Side-chain swaps in an antibody Fv against a histidine triad protein

The target is a histidine triad protein from Eubacteriales, possibly one domain of it. Its helices and short strands mix many acidic side chains with basic and nonpolar ones. A binder has to cover the nonpolar surface while repaying any charged group it takes out of water.

Target sequence: MGCMYCEENENLALLMAPICELPSSRVYLFRNQAYRGRCVVAARNHAEELYELSDEELQGFMQDVKRVCRAVAGTVHPEKINLGLYGDTCKHVHWHIVPKQKDGPDFGGVFQMQPQPQVLLSDAEFETLIEQIREKL

Starting Fv, heavy chain (HC) and light chain (LC): VH: EVQLVESGGGLVQPGGSLRLSCAASGFKLFYSAIHWVRQAPGKGLEWVAYIRVFIGIKYYADSVKGRFTISADTSKNTAYLQMNSLRAEDTAVYYCARSNILGIRYTNAFDYWGQGTLVTVSS VL: DIQMTQSPSSLSASVGDRVTITCRASQSISNYLAWYQQKPGKAPKLLIYSASTLQSGVPSRFSGSRSGTDFTLTISSLQPEDFATYYCQQRDSSFTWTFGQGTKVEIK

In silico complex, binder last:
Amino acid sequence: MGCMYCEENENLALLMAPICELPSSRVYLFRNQAYRGRCVVAARNHAEELYELSDEELQGFMQDVKRVCRAVAGTVHPEKINLGLYGDTCKHVHWHIVPKQKDGPDFGGVFQMQPQPQVLLSDAEFETLIEQIREKL
Amino acid sequence: EVQLVESGGGLVQPGGSLRLSCAASGFKLFYSAIHWVRQAPGKGLEWVAYIRVFIGIKYYADSVKGRFTISADTSKNTAYLQMNSLRAEDTAVYYCARSNILGIRYTNAFDYWGQGTLVTVSS
Amino acid sequence: DIQMTQSPSSLSASVGDRVTITCRASQSISNYLAWYQQKPGKAPKLLIYSASTLQSGVPSRFSGSRSGTDFTLTISSLQPEDFATYYCQQRDSSFTWTFGQGTKVEIK
Repeated sequence: MGCMYCEENENLALLMAPICELPSSRVYLFRNQAYRGRCVVAARNHAEELYELSDEELQGFMQDVKRVCRAVAGTVHPEKINLGLYGDTCKHVHWHIVPKQKDGPDFGGVFQMQPQPQVLLSDAEFETLIEQIREKL
Repeated sequence: EVQLVESGGGLVQPGGSLRLSCAASGFKLFYSAIHWVRQAPGKGLEWVAYIRVFIGIKYYADSVKGRFTISADTSKNTAYLQMNSLRAEDTAVYYCARSNILGIRYTNAFDYWGQGTLVTVSS
Repeated sequence: DIQMTQSPSSLSASVGDRVTITCRASQSISNYLAWYQQKPGKAPKLLIYSASTLQSGVPSRFSGSRSGTDFTLTISSLQPEDFATYYCQQRDSSFTWTFGQGTKVEIK
């Protein structure tokens, strides 16, 4: 039972910090801000495939994703938001919300799961970004 | 039920050290920010320190910066305040308090408080 | 640093009175303002957060409002259990939390 989203363990803490809980999900800010504003939206309950969610759960989950996309767009003003749902390593259903800038990394291509070099914000910048996104939810 | 219980207060000489503990129950520190707030006898409230527990982000009041260190041990669900180079003006009741950082409408307020532990710095 | 000026420092009132307490910020701040009640020998209790949102379990006679840099706590009809000291609290952009000086509400 090593699901980092369910256990909220040290492995999760190495990658991201919580922004808030939404009705059907938990929302996190990714620590590596190479794509500034990159978030993760994890389903509230453990499900390993998107199709395992009931219609009601799925509708709520995707409404939460839409809400986060809007908040991120209003915070960092991207040219486009990329969405990715993977799970090869952590099966708990989660969306990557990846803002792309026209003059930024990987515009026109596929975003990297672990982009290099890492871009780590200062503590104050990171906490401020969390608050800015949360205020727009 | 959510509880915070402070311990470790007592009498200490100026220049001494003391470690306060804040044991949490009814919630995980992982989703919390923990504050220390102190109140000198007959005085108002003074914020001392903050930790966003999961990621270890910390802030301190200028009056204690360099002397106090806030920390947490999530395996024990406990936060700490290490107080070094204590001065008479550090004499106070020390409260730990929680900020709920997961609610969409919760912002920087302290929704649960412990009952406090007294620190007396005196010759 | 943002200074919080809380007024009055004390007041006397009777049960049933409408009581108003103000906090003024030295410069514009967000809605990150909270109000607390503290009784002697007890820890503070959160009443209102985000300037105007009532904490769960707090009676509806408490309310908060904002006008520019002025924040107000109102008790619409004072009850015997409301005699206490009240504090406002905010956080600035440098992540420093600051309390007002407190307002003691006493029975007349």

All structures and outcomes here are computed, so every binding verdict is a prediction, not a measurement. Binder residues carry HC or LC and are numbered sequentially along each chain; unprefixed residues belong to the target. Each variant is built on the best design so far, called the reference. The first reference is the starting Fv, which the model cannot place reliably on the target.

1. If the binder undergoes HC F30S/I57F, its complex with the target is predicted to form less readily. The swaps remove an aromatic ring from CDR-H1 and add one to CDR-H2. Neither design docks convincingly, so contacts cannot explain the difference, and the starting Fv remains the reference.

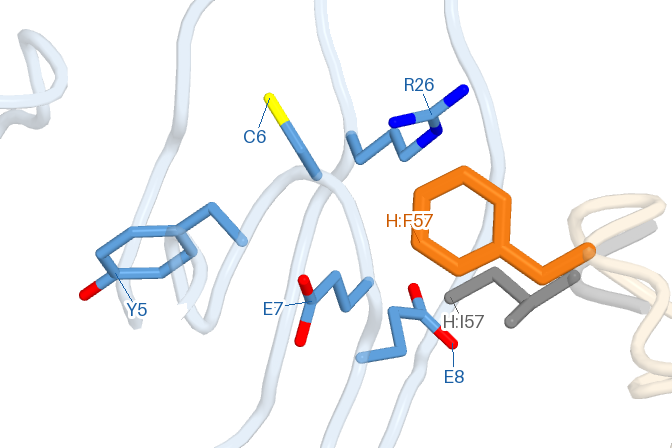
HC I57F near target Y5, C6, E7, E8 and R26, with the old binder laid onto the new pose, the old side chain gray, the new one orange and target residues blue. Only one of the repeated predictions is pictured each time, with dashes for its possible hydrogen bonds; the text counts only contacts that most of the models share.

2. If HC L102M is tested, it should come out ahead of the reference. A credible binding mode appears, in which HC M102 in CDR-H3 rests against P18, C20 and E21 on a target strand and makes a backbone-to-backbone hydrogen bond with E21. Methionine is unbranched and flexible, which may help it lie along the strand. The swap is kept.

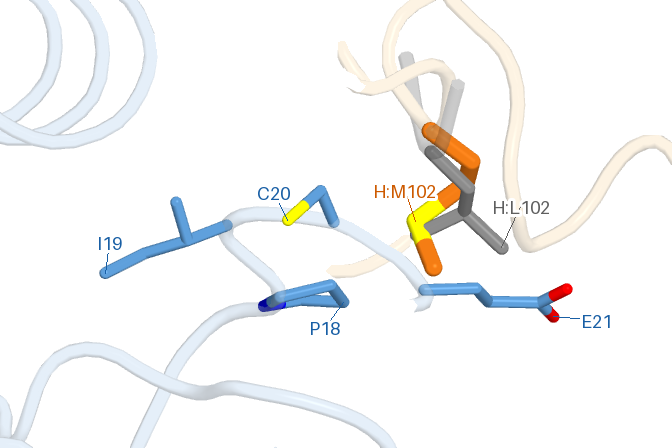
HC L102M with target P18, I19, C20 and E21.

3. The HC I57K/I101Q variant is predicted to bind far worse. In the reference, HC I57 lies against D123 and E127 on a target helix, and HC I101 in CDR-H3 has a backbone hydrogen bond to R134. With both isoleucines made polar, the binder no longer docks reliably. Lysine might seem suited to acidic neighbors, but it does not rescue this pair. Neither swap can be blamed alone, and both are dropped.

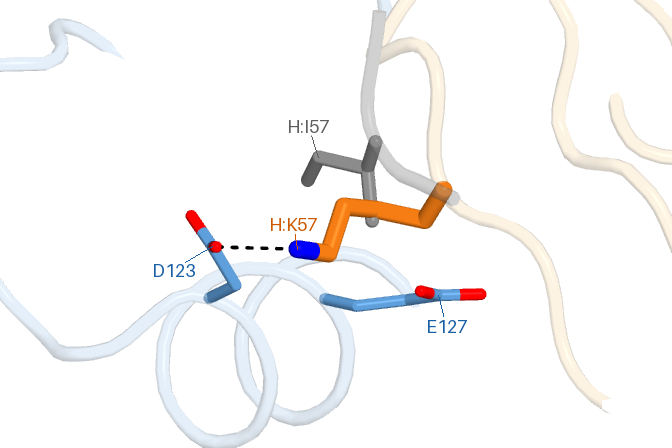
HC I57K with target D123 and E127.

4. According to the prediction, HC Y31N/G103S binds far better than the reference. In CDR-H1, HC Y31 both leans on E8 and hydrogen-bonds to it; the smaller HC N31 keeps just the bond, and neighboring HC F30 gains contact with E10. HC S103 in CDR-H3 only grazes C20 and R134, as the glycine did. Less bulk may let CDR-H1 settle, or serine may stiffen CDR-H3, but the credit cannot be divided. Both swaps carry forward.

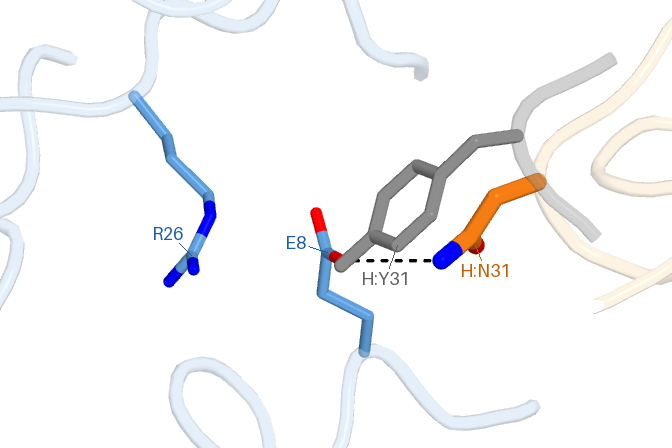
HC Y31N with target E8 and R26.

5. With HC M102L, the complex is expected to form less readily. The restored leucine keeps the backbone bond to E21 and touches P18, C20 and E21, so little seems amiss locally. The losses are in CDR-H1, where HC F30 leaves N9 and E10 and HC N31 loses its bond to E8. Together with variant 2, this suggests that methionine helps seat the binder as a whole, and it stays.

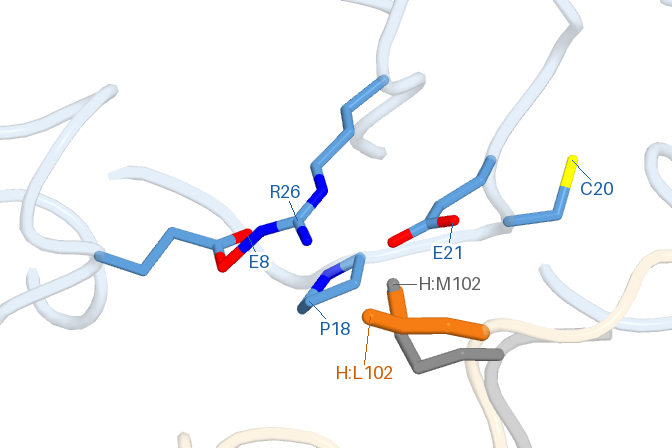
HC M102L with target E8, P18, C20, E21 and R26.

6. If HC Y106V/LC Y32M is tested, it should fall behind the reference. HC Y106 in CDR-H3 lies against R134, which valine hardly reaches. LC Y32 in CDR-L1 hydrogen-bonds to E135, whereas methionine has no hydroxyl to donate and finds no lasting contact. Either loss along this helix could account for the result, and both tyrosines are retained.

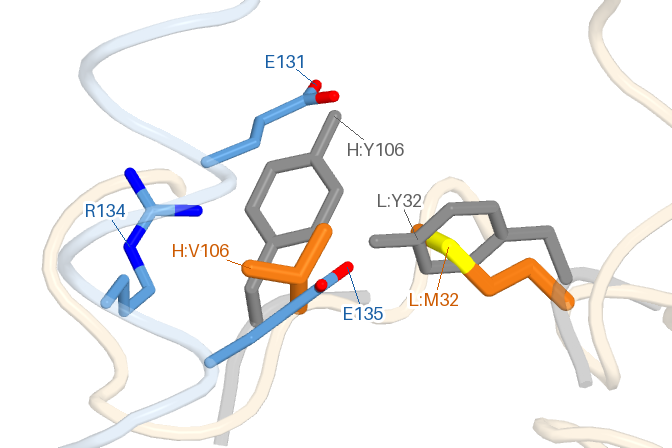
HC Y106V/LC Y32M with target E131, R134 and E135.

7. The HC F30K variant binds better in the model. The phenylalanine lies across E8, N9 and E10; lysine stays against E8 and hydrogen-bonds to the backbone of E7 and E8. A flexible, positive donor plausibly suits this acidic helix end and loop better than a nonpolar ring does. HC N31 loses its bond to E8, yet the variant becomes the reference.

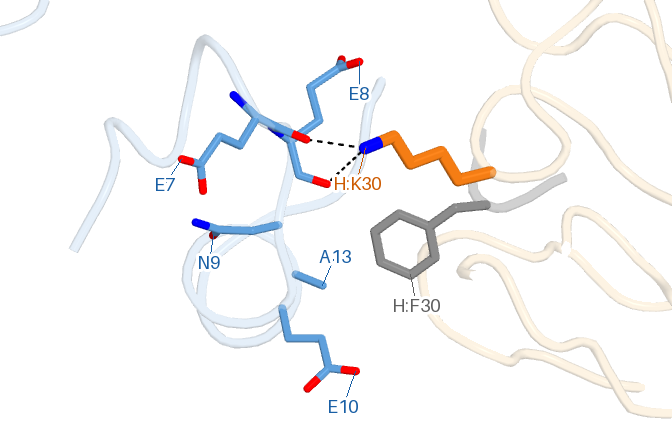
HC F30K with target E7, E8, N9, E10 and A13.

8. By the prediction, HC R105D binds better than the reference. Neither arginine nor aspartate holds a persistent target contact from this CDR-H3 position, although HC R52 in CDR-H2 now presses against E127. The effect is probably indirect, perhaps through loop shape or reduced positive charge near R134, but the contacts do not settle it. The aspartate is adopted.

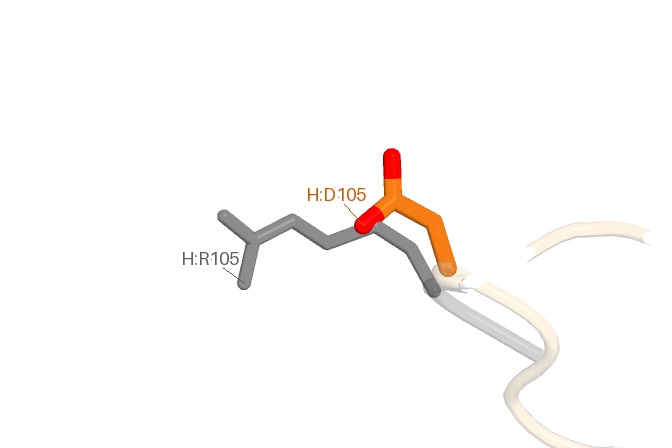
HC R105D, with no target residue close enough to be drawn.

9. If the binder undergoes HC Y50F, the modeled complex forms far less readily. HC Y50 in CDR-H2 touches E127 and hydrogen-bonds to it. Removing only the hydroxyl ends both interactions, and HC Y59 also loses its bond to E127. Added contact between HC K30 and E8 does not compensate. The likely lesson is that a carboxylate enclosed by the binder needs hydrogen-bond donors to replace water. Tyrosine stays.

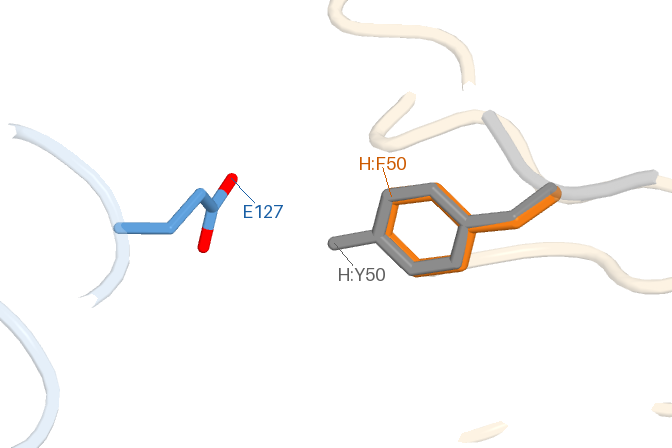
HC Y50F with target E127.

10. If HC R52M is tested, it should come out far behind the reference. HC R52 rests against E127 and forms a salt bridge with it. Methionine offers a long side chain but neither charge nor donors, and the model loses any dependable placement of the binder. This again points to E127 as an anchor, and the swap is discarded.

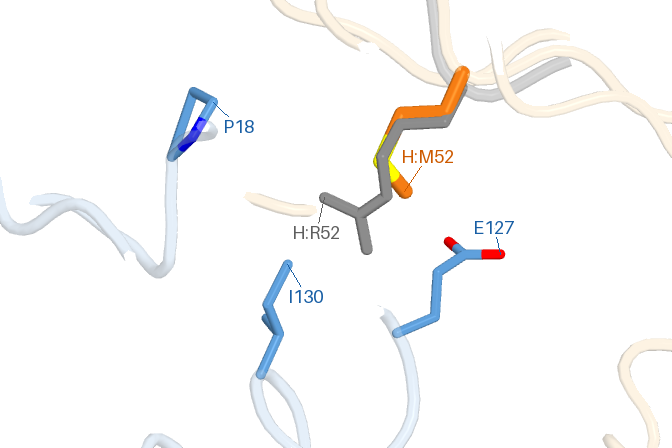
HC R52M laid onto the earlier design's pose, with target P18, E127 and I130.

11. The HC I57V variant is computed to bind worse. Valine touches D123 and E127 just as isoleucine does, while nearby HC Y59 loses its hydrogen bond to E127. With one carbon fewer, valine may fill the space against the helix less snugly, although the unchanged partners leave this uncertain. Isoleucine is retained.

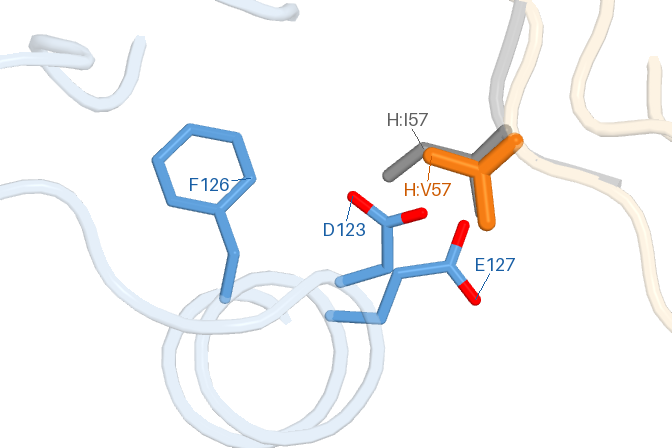
HC I57V with target D123, F126 and E127.

12. According to the prediction, HC Y106L/LC Y32S binds worse than the reference. Leucine fails to keep the tyrosine's contact with R134, and serine, despite its hydroxyl, is apparently too short to reach E135. HC I104 also comes away from L137. As in variant 6, the two tyrosines change together, so their value is shown only as a pair. The reference stands.

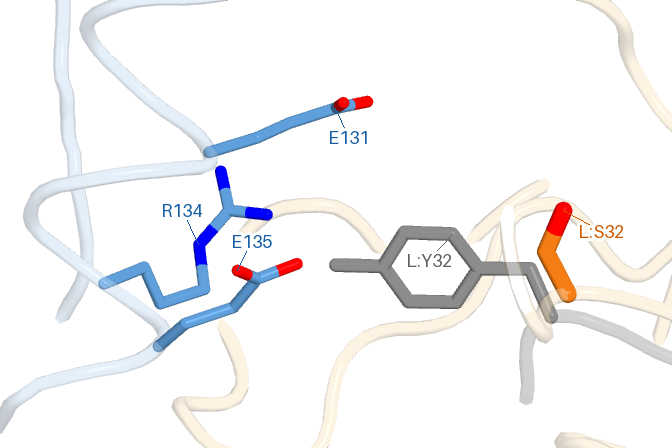
LC Y32S with target E131, R134 and E135.

13. With HC F54Y, complex formation is predicted to be less favorable. HC F54 in CDR-H2 sits in a largely nonpolar patch made of L12, A13, A17 and P18, with E8 alongside. Tyrosine adds a hydrogen bond to the E8 backbone but gives up contact with L12. The new bond apparently does not repay the altered fit or the cost of taking a hydroxyl out of water, so phenylalanine stays.

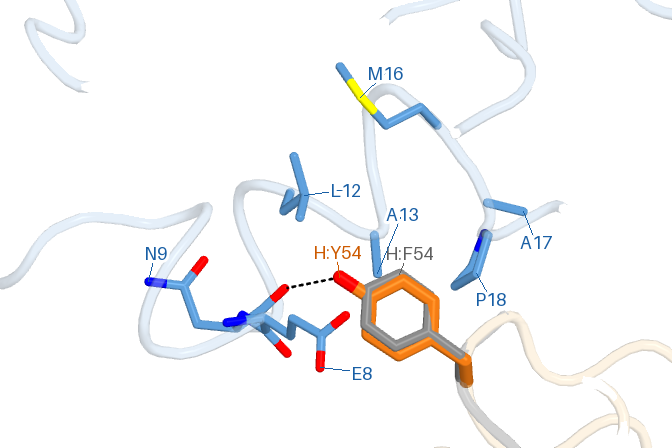
HC F54Y with target E8, L12, A13, A17 and P18.

14. If HC Y59T is tested, it should finish ahead of the reference. HC Y59 in CDR-H2 hydrogen-bonds to E127 and the A124 backbone, while threonine makes no sustained contact. Meanwhile, LC F95 in CDR-L3 shifts from A124 to T128, so removing the ring may let the light chain sit better on the helix. The HC Y59 bond to E127 seems dispensable, making its loss a doubtful explanation for variants 9 and 11. The swap carries forward.

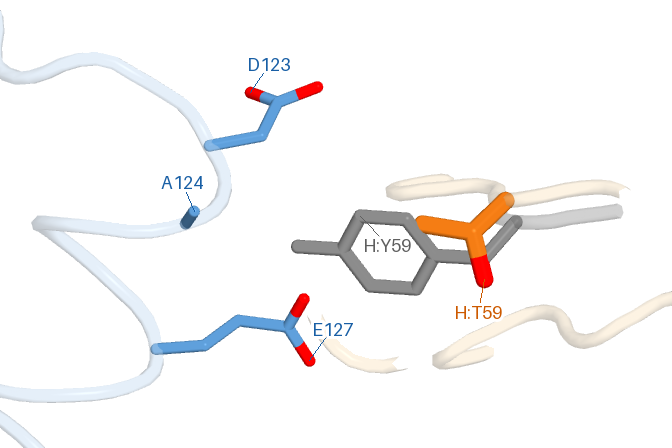
HC Y59T with target D123, A124 and E127.

15. The HC F54W/LC S94D variant is expected to bind worse. Tryptophan keeps the phenylalanine's partners, reaches Y28 and hydrogen-bonds to the M16 backbone. LC position 94 in CDR-L3 stays clear of the target as either residue. However, the salt bridge between HC R52 and E127 is lost. The larger ring may displace CDR-H2, or the added negative charge may disturb the pairing; the two are not separated, and neither is kept.

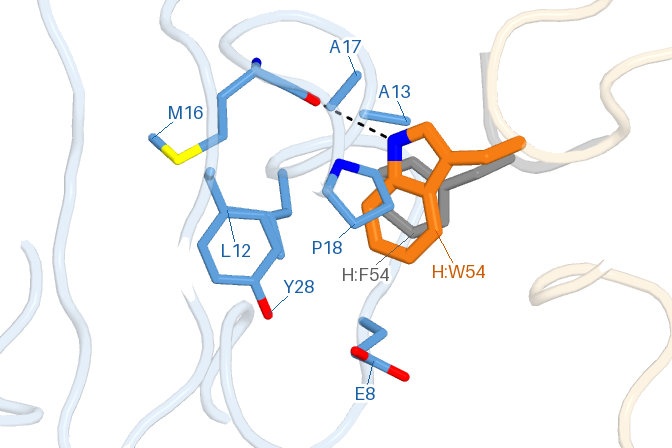
HC F54W with target E8, L12, A13, M16, A17, P18 and Y28.

16. In the prediction, HC D105H binds far worse than the reference. The aspartate only brushes R134, histidine has no stable partner, and the binder takes up a different pose. So faint a contact does not explain so large a drop, particularly since arginine at this position allowed docking. An influence on CDR-H3 shape is possible. Aspartate is retained.

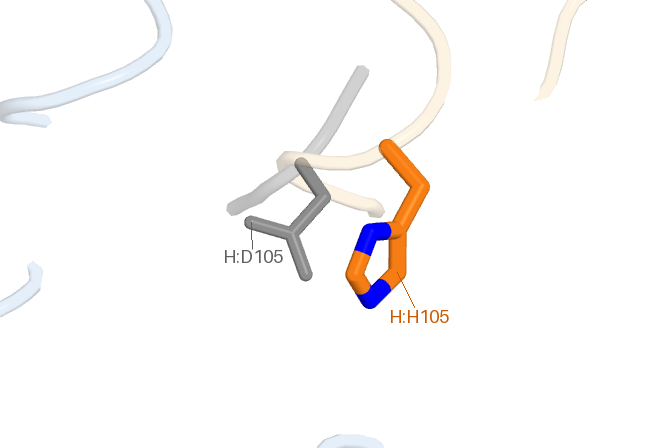
HC D105H, with the old binder laid onto the new pose and no target residue close enough to be drawn.

The best design is variant 14, carrying HC F30K/Y31N/Y59T/L102M/G103S/R105D with the light chain unchanged. It is predicted to bind far better than the starting Fv, with a confidently modeled interface.

Final sequence: VH: EVQLVESGGGLVQPGGSLRLSCAASGFKLKNSAIHWVRQAPGKGLEWVAYIRVFIGIKTYADSVKGRFTISADTSKNTAYLQMNSLRAEDTAVYYCARSNIMSIDYTNAFDYWGQGTLVTVSS VL: DIQMTQSPSSLSASVGDRVTITCRASQSISNYLAWYQQKPGKAPKLLIYSASTLQSGVPSRFSGSRSGTDFTLTISSLQPEDFATYYCQQRDSSFTWTFGQGTKVEIK

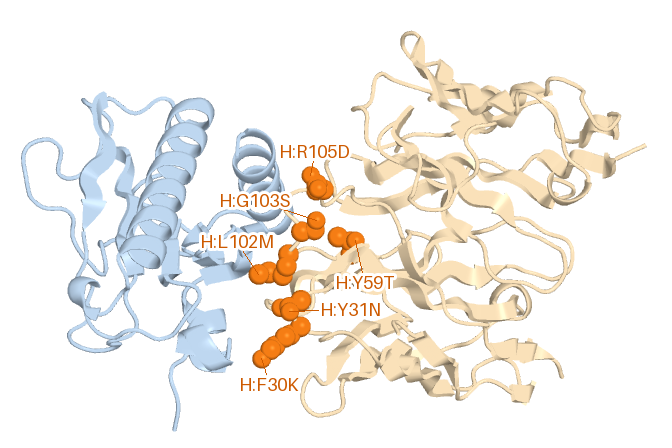
The whole final complex, with the target pale blue, the binder pale orange and side chains that differ from the start as orange spheres.

The predictions favor a binder that gives the target's helical charges specific partners. E127 is central, calling for a tyrosine hydroxyl at HC 50 and an arginine at HC 52, with isoleucine at HC 57 alongside. Farther along that helix, the paired tyrosines HC Y106 and LC Y32 engage R134 and E135. E131 takes a salt bridge from LC R91 and a hydrogen bond from HC N108, while LC F95 covers E127 and T128, though these three binder positions are untested.

On the nonpolar surface, the models prefer phenylalanine at HC 54 for the patch from L12 to P18, and methionine at HC 102, whose backbone pairs with E21. HC I55 and HC I104, also untested, add contact with F126 and L137, respectively. The acidic stretch at E7 and E8 favors lysine at HC 30, while HC N31 and HC S103 are supported only together. Threonine at HC 59 and aspartate at HC 105 are preferred despite little direct contact.

The predictions argue against removing the donors at HC 50 and HC 52, shortening HC 57, replacing both tyrosines facing R134 and E135, or placing histidine at HC 105. They also give no support to a larger ring at HC 54, where an extra hydrogen bond does not bring better modeled binding.